Q: A leucine sits on a loop beside a cluster of lysines in this target, an amniote protein containing the C-terminal domain of large ribosomal subunit protein bL12.

The target sequence is MGGMVPGAVPAATAPEAAEEDIPKQKERTHFTVCLTEAKPVDKVKLIKEIKNFVQGINLVQAKKLVESLPQEIKANVAKAEAEKIKQALEAVGGTAVLE

The starting 83-residue minibinder is SKRRLKRRYRRRLRRFARRLARRYLRSGEEREEFAEFVGESLDFLDDVIDEFPDNEALIEEILEDLMEDLRREVRRIIRKYRQ

Here is the predicted structure of the unmutated complex.
Amino acid sequence: MGGMVPGAVPAATAPEAAEEDIPKQKERTHFTVCLTEAKPVDKVKLIKEIKNFVQGINLVQAKKLVESLPQEIKANVAKAEAEKIKQALEAVGGTAVLE
Amino acid sequence: SKRRLKRRYRRRLRRFARRLARRYLRSGEEREEFAEFVGESLDFLDDVIDEFPDNEALIEEILEDLMEDLRREVRRIIRKYRQ
């Protein structure tokens, strides 16, 4: 019975060279939040929420933006902020993507 | 009723809009551009009342936002035509 060595440390040969796998998958630090869809029943709430993220926008402009999707809501924001904006838009019936 | 709410809230927004136009706008061009924006704002207010007729707190909040939008639009129009 040519047994394997039980309890041998498989990680004892952990290579330093895991570097070859991930050059194209660096995490992005800044994102653009795009609104791609809006549920009709949530349109008013979504329009109100967009004023919180787009500086200087009025309600009429926000309505037009929601009626002409897809649209960029906010560009070049840090990951944490982008995720908060995405979650806020989704909470009021929007579908948002980070690009 | 939706009709009574619309009449009440539209009257408040129109009254405010007329006050701004009388105080700040001078020419037919300025007034016409502002009237178009007021019309769009009234349409949005109607949409809000149609969707949320029982939520007067929301309707009131939207009215205040629209009034502020009207103030900003007057300033934009003045800047556009008097430069």

How do they meet?

A: Binder helices 2 and 3 surround that leucine, target L59, while acidic side chains pair with target K48, K51 and K64. All structures and outcomes here are computed predictions about the interface, not measurements. Each candidate makes replacements in the parent, the best binder so far.

Q: Binder E40 touches target V60 and forms a salt bridge with K64, while binder F52 rests on target V44. Do E40→Y and F52→W strengthen binding?

A: No, predicted binding weakens. The tyrosine keeps target V60 and the tryptophan reaches both V41 and V44, but losing the salt bridge may outweigh that extra contact.

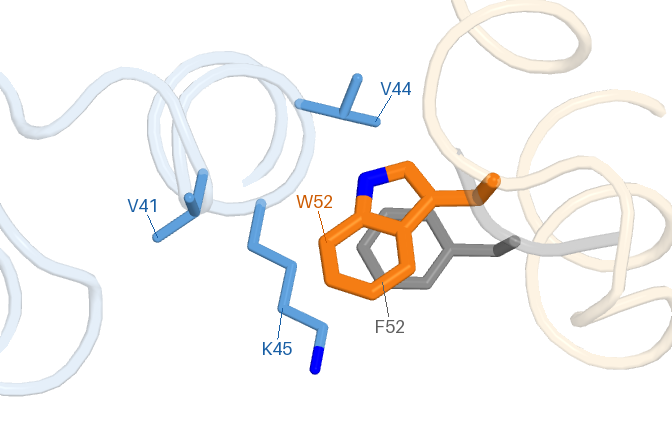
F52→W beside target V41, V44 and K45, with the old side chain gray, the new one orange and target residues blue. Here and below, any dashes link polar atoms that lie close in one sampled model; the discussion ignores those that don't recur across predictions.

Q: Binder F37 lies against target N58 and V60, binder S41 grazes that valine, and binder R72 has no steady contact. What is expected of F37→M, S41→A and R72→M?

A: Binding is likely impaired. M37 keeps target N58 but loses V60, while the other two add nothing. The aromatic ring may cover this patch better.

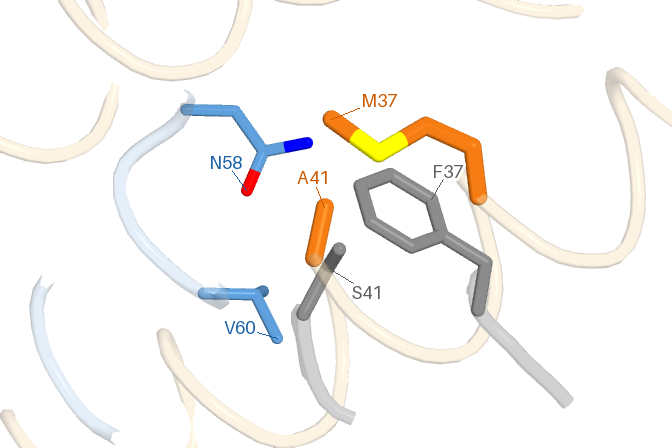
F37→M and S41→A near target N58 and V60.

Q: Binder E51 skims target P40, V41 and V44, and binder L66 meets target L59. Are E51→M and L66→W, together with F37→M, bad news?

A: Yes, predicted binding suffers badly. All three keep their contacts, while binder F44 gains target V44 and binder I62 loses target K48. The bulky tryptophan may disturb the fit, but the contacts hardly explain so large a drop.

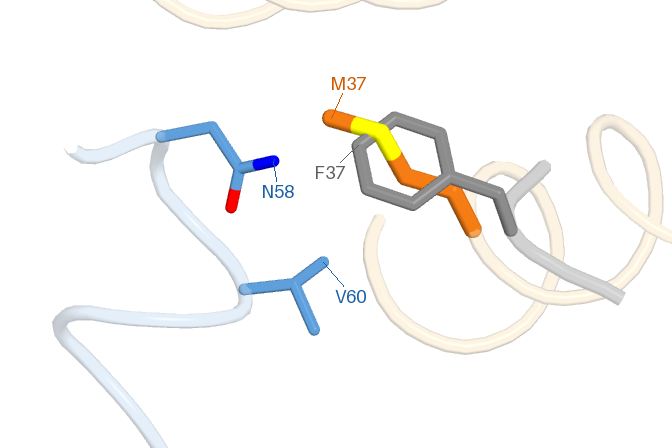
F37→M with target N58 and V60.

Q: Binder E32 and R72 have no steady target partners. Would ordering E32→R with R72→N give me a better binder?

A: No, a roughly equivalent one is predicted. Neither new side chain engages the target, which probably explains it.

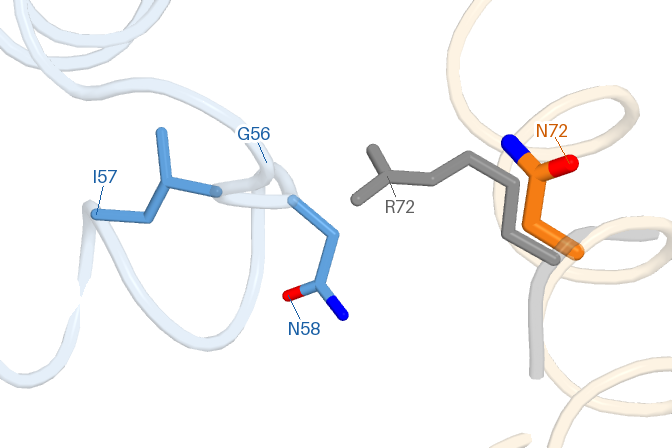
R72→N near target G56, I57 and N58.

Q: Binder D65 pairs with target K48 and touches L59, and binder F37 covers target N58 and V60. Does F37→K with D65→N gain or lose affinity?

A: It loses much of its predicted affinity, and no reliable binding arrangement emerges. Trading a ring for a positive charge while removing an acid plausibly suits this lysine-rich site poorly.

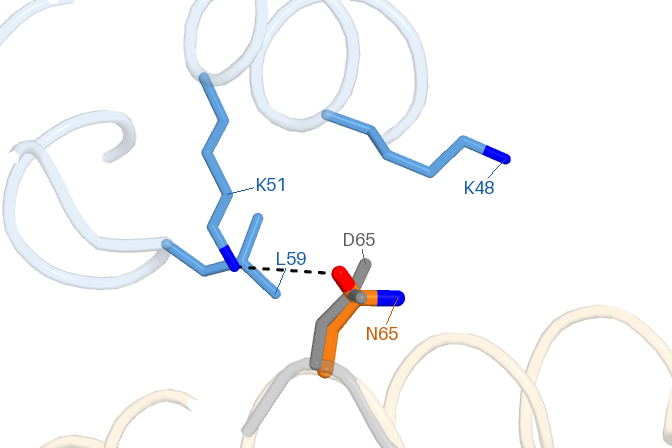
D65→N with target K48, K51 and L59.

Q: Binder E51 only brushes the target, and binder E61 pairs with target K48. Binder D69 pairs with target K51, touches N58 and hydrogen-bonds to the L59 backbone. Do E51→D, E61→R and D69→N strengthen binding?

A: No, modelled binding is far weaker, and the binder's placement becomes uncertain. Two acids that served target lysines are gone, and the arginine may repel target K48.

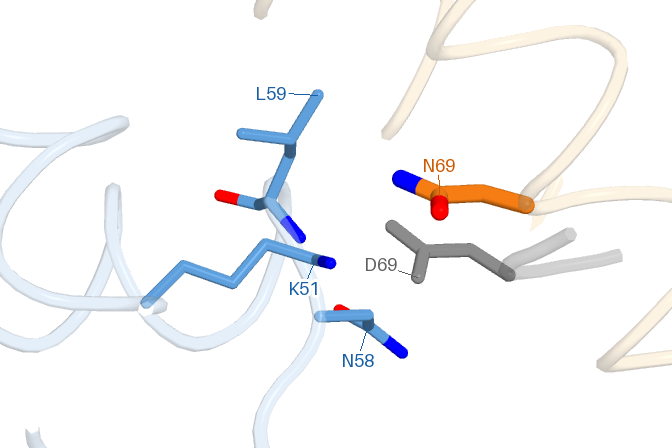
D69→N with target K51, N58 and L59.

Q: What is the outlook for E61→D, L63→F and R72→A? Of the old residues, only the glutamate holds the target, at K48.

A: Binding is likely comparable to the parent's. D61 lies against target K48 and keeps the salt bridge, so a shorter acid seems sufficient. The other two still make no lasting contact.

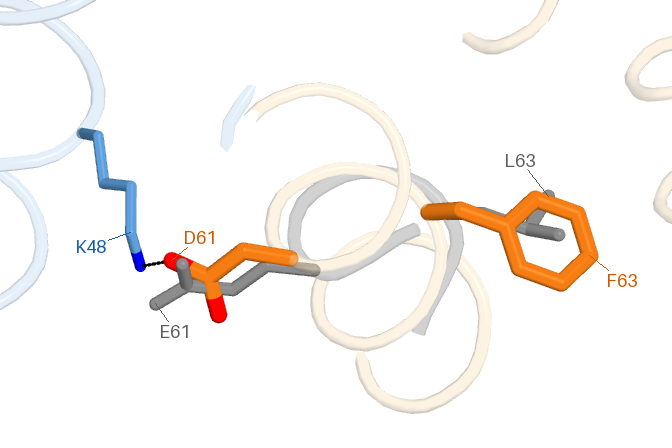
E61→D and L63→F with target K48.

Q: Binder E29 has no steady partner, D47 grazes target K63, and binder F52 sits on target V44. Frankly, are E29→A, D47→E and F52→M bad news?

A: No, predicted binding rises, and this candidate becomes the parent. The longer E47 forms a salt bridge with target K63, despite the like charge of target E67 nearby. That bridge is a plausible cause, though not isolated, since A29 stays clear and M52 only skims target V44 and K45.

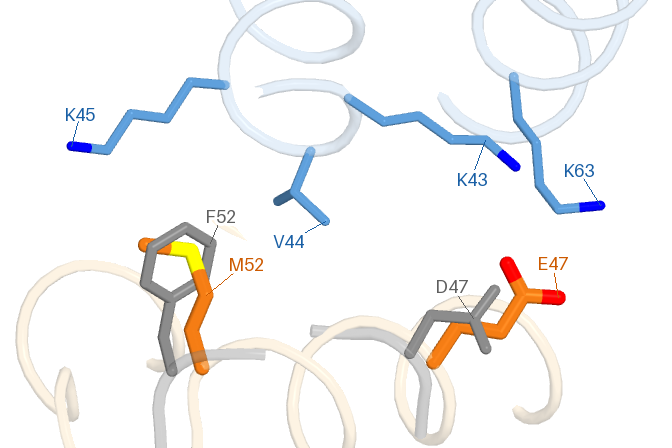
D47→E and F52→M with target K43, V44, K45 and K63.

Q: Binder E51 and M52 now brush the area around target V44, and binder I62 contacts target K48 and L59. Would E51→R, M52→W and I62→W make a better binder?

A: No, a far worse one is predicted. W52 contacts target V44 and K45, W62 adds target V44, and R51 grazes target V41. However, binder V48 loses its packing against target V44, as does binder E61 against target K48. Crowding and added positive charge may both contribute.

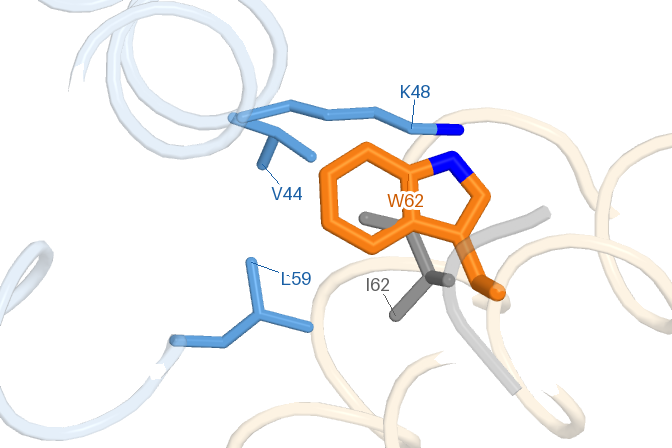
I62→W with target V44, K48 and L59.

Q: Binder F44 nestles against target I47, L59 and K63, while binder M52 makes only light contact. Does F44→E with M52→F gain or lose affinity?

A: Computed affinity falls sharply. The binder sits differently, with E44 touching target V60 and pairing with K64, and F52 back on target V44. Putting a charge in place of the central hydrophobic ring is the likely problem.

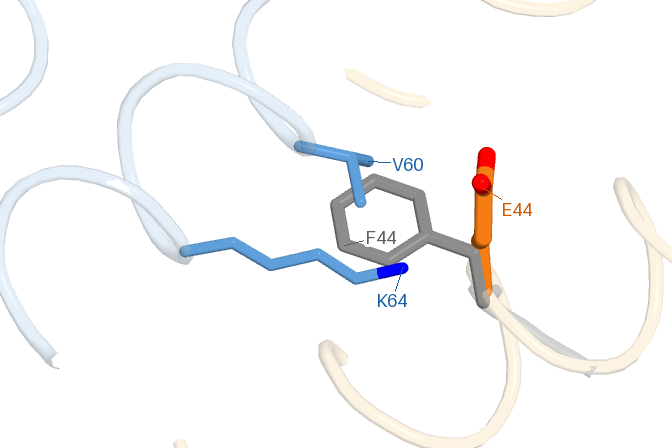
F44→E with target V60 and K64, the old binder laid onto the new pose.

Q: Binder E51 skims target P40, K43 and V44, and binder N55 has no steady contact. Do E51→A and N55→D strengthen binding?

A: Yes, predicted binding strengthens, and both carry forward. A51 just brushes target V44 and D55 finds no partner, so contacts offer little explanation. Alanine's preference for helices might help.

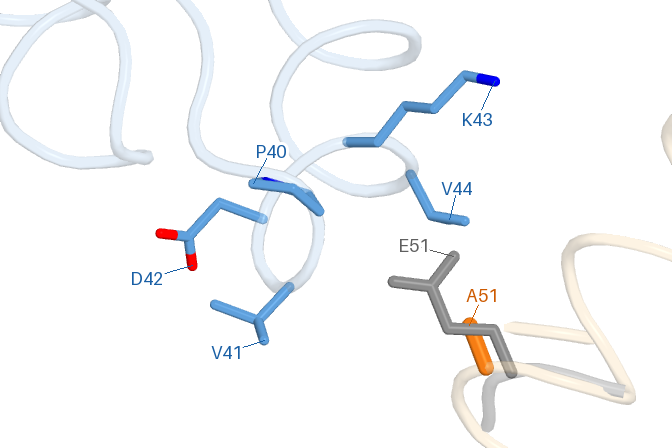
E51→A near target P40, V41, D42, K43 and V44.

Q: In this parent, E47 pairs with target K43 and K63, L66 touches target L59, and D69 holds target K51 and the loop. What should I expect from E47→K, L66→M and D69→Y?

A: Binding is likely much impaired, with no dependable docking. The lysine would face positive charges, and tyrosine cannot replace the aspartate's salt bridge.

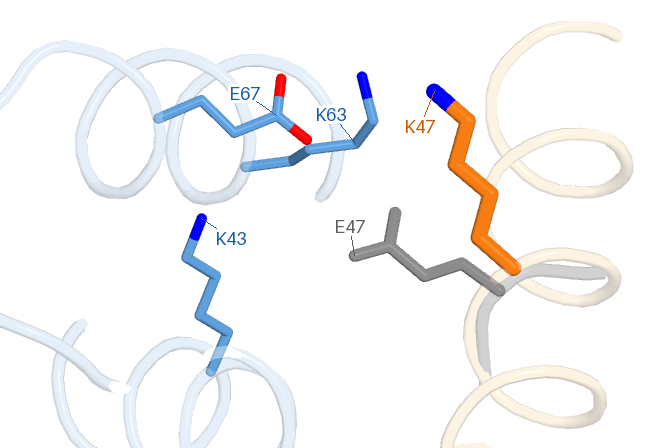
E47→K with target K43, K63 and E67.

Q: Are E61→Y and L66→K bad news, given that the old residues contact target K48 and L59, respectively?

A: Yes, predicted binding suffers greatly, and the new contacts cannot be trusted. Losing a salt bridge and putting a charge against target L59 could each hurt.

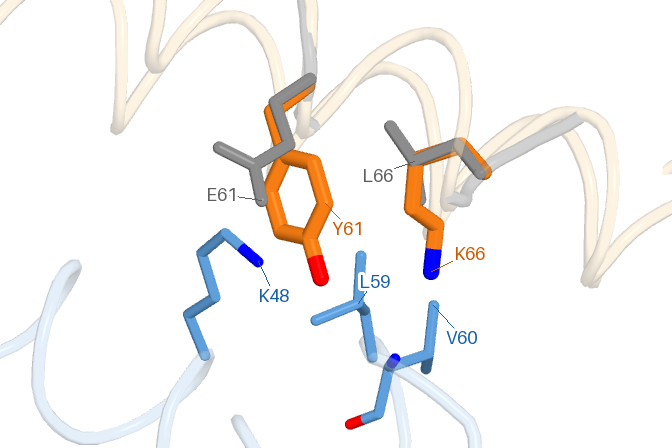
E61→Y and L66→K with target K48, L59 and V60, the candidate laid onto the parent's pose.

Q: Binder E47 and E61 together pair with target K43, K63 and K48. Would ordering E47→A with E61→Q get me a better binder?

A: No, a much worse one is expected, with no clear placement. Neutral side chains cannot form those salt bridges, which suggests that the charges matter.

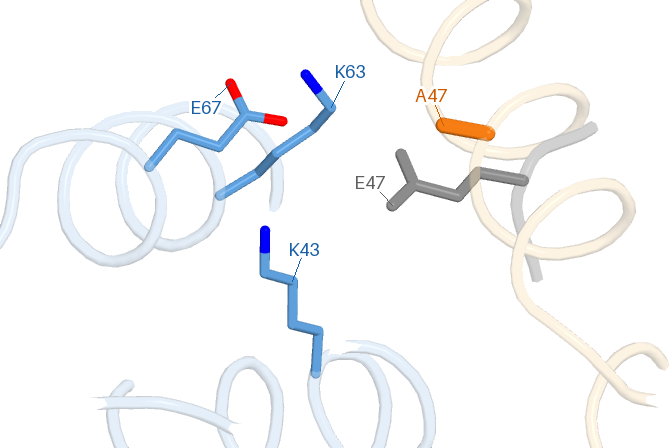
E47→A with target K43, K63 and E67.

Q: Binder E61 and D65 both pair with target K48. Does E61→Q with D65→N gain or lose affinity?

A: It loses heavily in the prediction, and the arrangement is uncertain. The amides roughly preserve size, which points to the loss of negative charge around target K48.

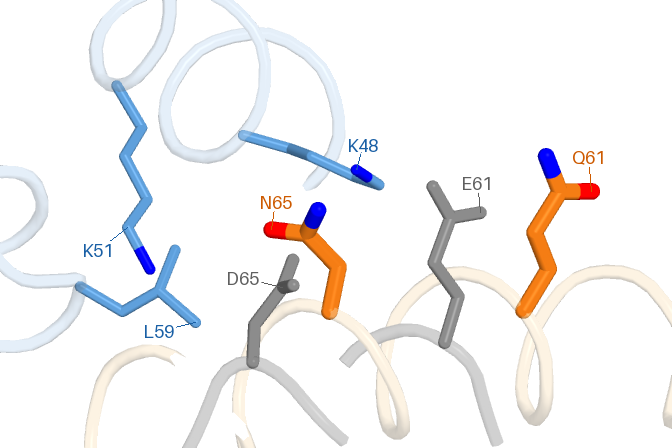
D65→N and E61→Q with target K48, K51 and L59, the candidate laid onto the parent's pose.

Q: Binder F37 covers target N58 and V60, and binder S41 just reaches the valine. Do F37→E and S41→F strengthen binding?

A: No, predicted binding is far weaker. F41 rests on target V60, but E37 makes no steady contact, and binder E47 loses its bridge to target K43. The new ring apparently cannot make up for those losses.

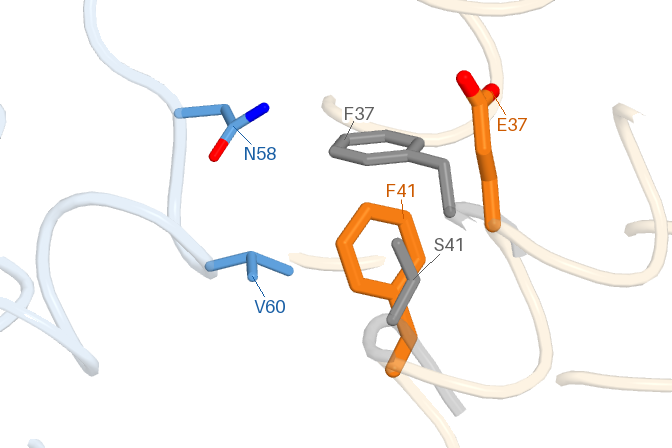
S41→F and F37→E with target N58 and V60.

Q: Binder L58 leans on target K48, while binder D65 pairs with that lysine and touches target L59. What is expected of L58→F with D65→L?

A: Binding is likely improved, and this becomes the parent. F58 spans target V44, K45 and K48, and L65 lies against target K48 and L59. Binder F44, E47 and A51 also settle against target V44. Broader packing probably outweighs the lost salt bridge, with binder E61 still answering the lysine's charge, though neither replacement can take sole credit.

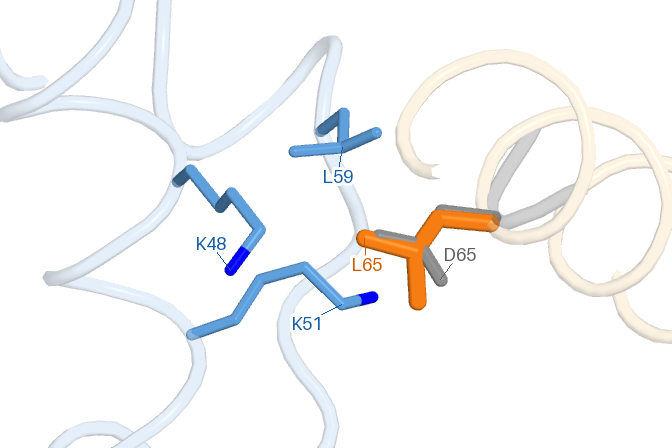
D65→L with target K48, K51 and L59.

Q: Binder E40 contacts target V60 and K64, and binder E61 pairs with target K48. Are E40→I and E61→K bad news?

A: Yes, modelled binding suffers severely, leaving no convincing arrangement. Two salt-bridging acids disappear, and the new lysine probably repels target K48.

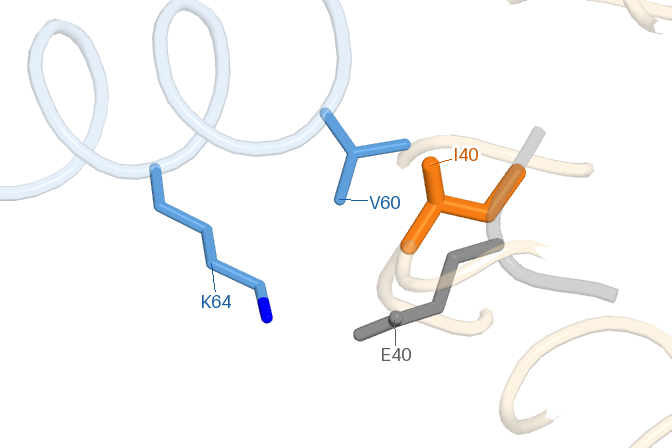
E40→I with target V60 and K64, the candidate laid onto the parent's pose.

Q: Binder L66 touches target L59, and binder D69 engages target K51, N58 and the L59 backbone. Would L66→Y with D69→R give a better binder?

A: No, a far worse one is predicted, with its position unresolved. Arginine likely repels target K51 and cannot accept a backbone hydrogen bond as aspartate can, while tyrosine may crowd target L59.

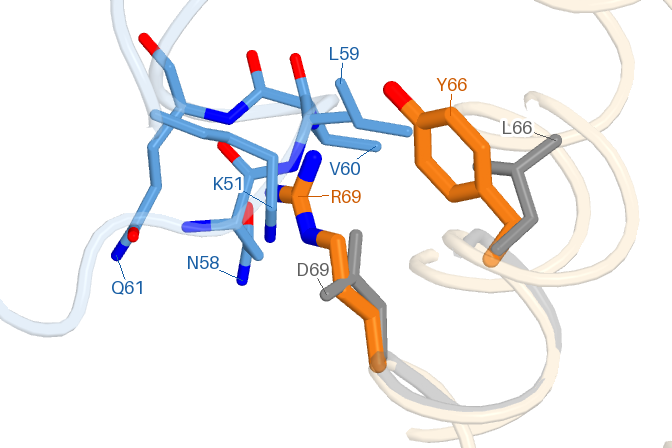
D69→R and L66→Y with target K51, N58, L59, V60 and Q61, the candidate laid onto the parent's pose.

Q: Which design comes out best overall?

A: The one carrying E29→A, D47→E, E51→A, F52→M, N55→D, L58→F and D65→L. It is predicted to bind far better than the start, with a confidently modelled interface.

Its sequence is SKRRLKRRYRRRLRRFARRLARRYLRSGAEREEFAEFVGESLDFLDEVIDAMPDDEAFIEEILELLMEDLRREVRRIIRKYRQ

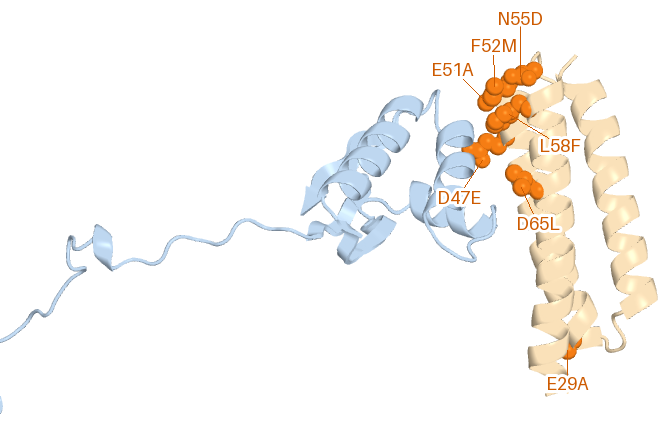
The whole final complex, with the target pale blue, the binder pale orange and side chains that differ from the start as orange spheres.

Q: What does this target want from a binder?

A: The predictions favor a hydrophobic center bordered by acids. Binder F44, L65 and L66 surround target L59, and aromatic F37 covers target N58 and V60. Binder V48, small A51, M52 and F58 gather around target V44, while binder I62 rests on target K48.

At the border, binder E40 pairs with target K64, E47 with target K43 and K63, and D69 with target K51 and the loop backbone. Target K48 appears to want one acid, glutamate or aspartate at binder position 61, with hydrophobic packing along its side chain.

Because the replacements come in groups, individual roles remain inferences. Still, the predictions disfavor neutralizing or reversing those four acids, placing charges at binder positions 37, 44 or 66, and putting large aromatics at 62 or 66.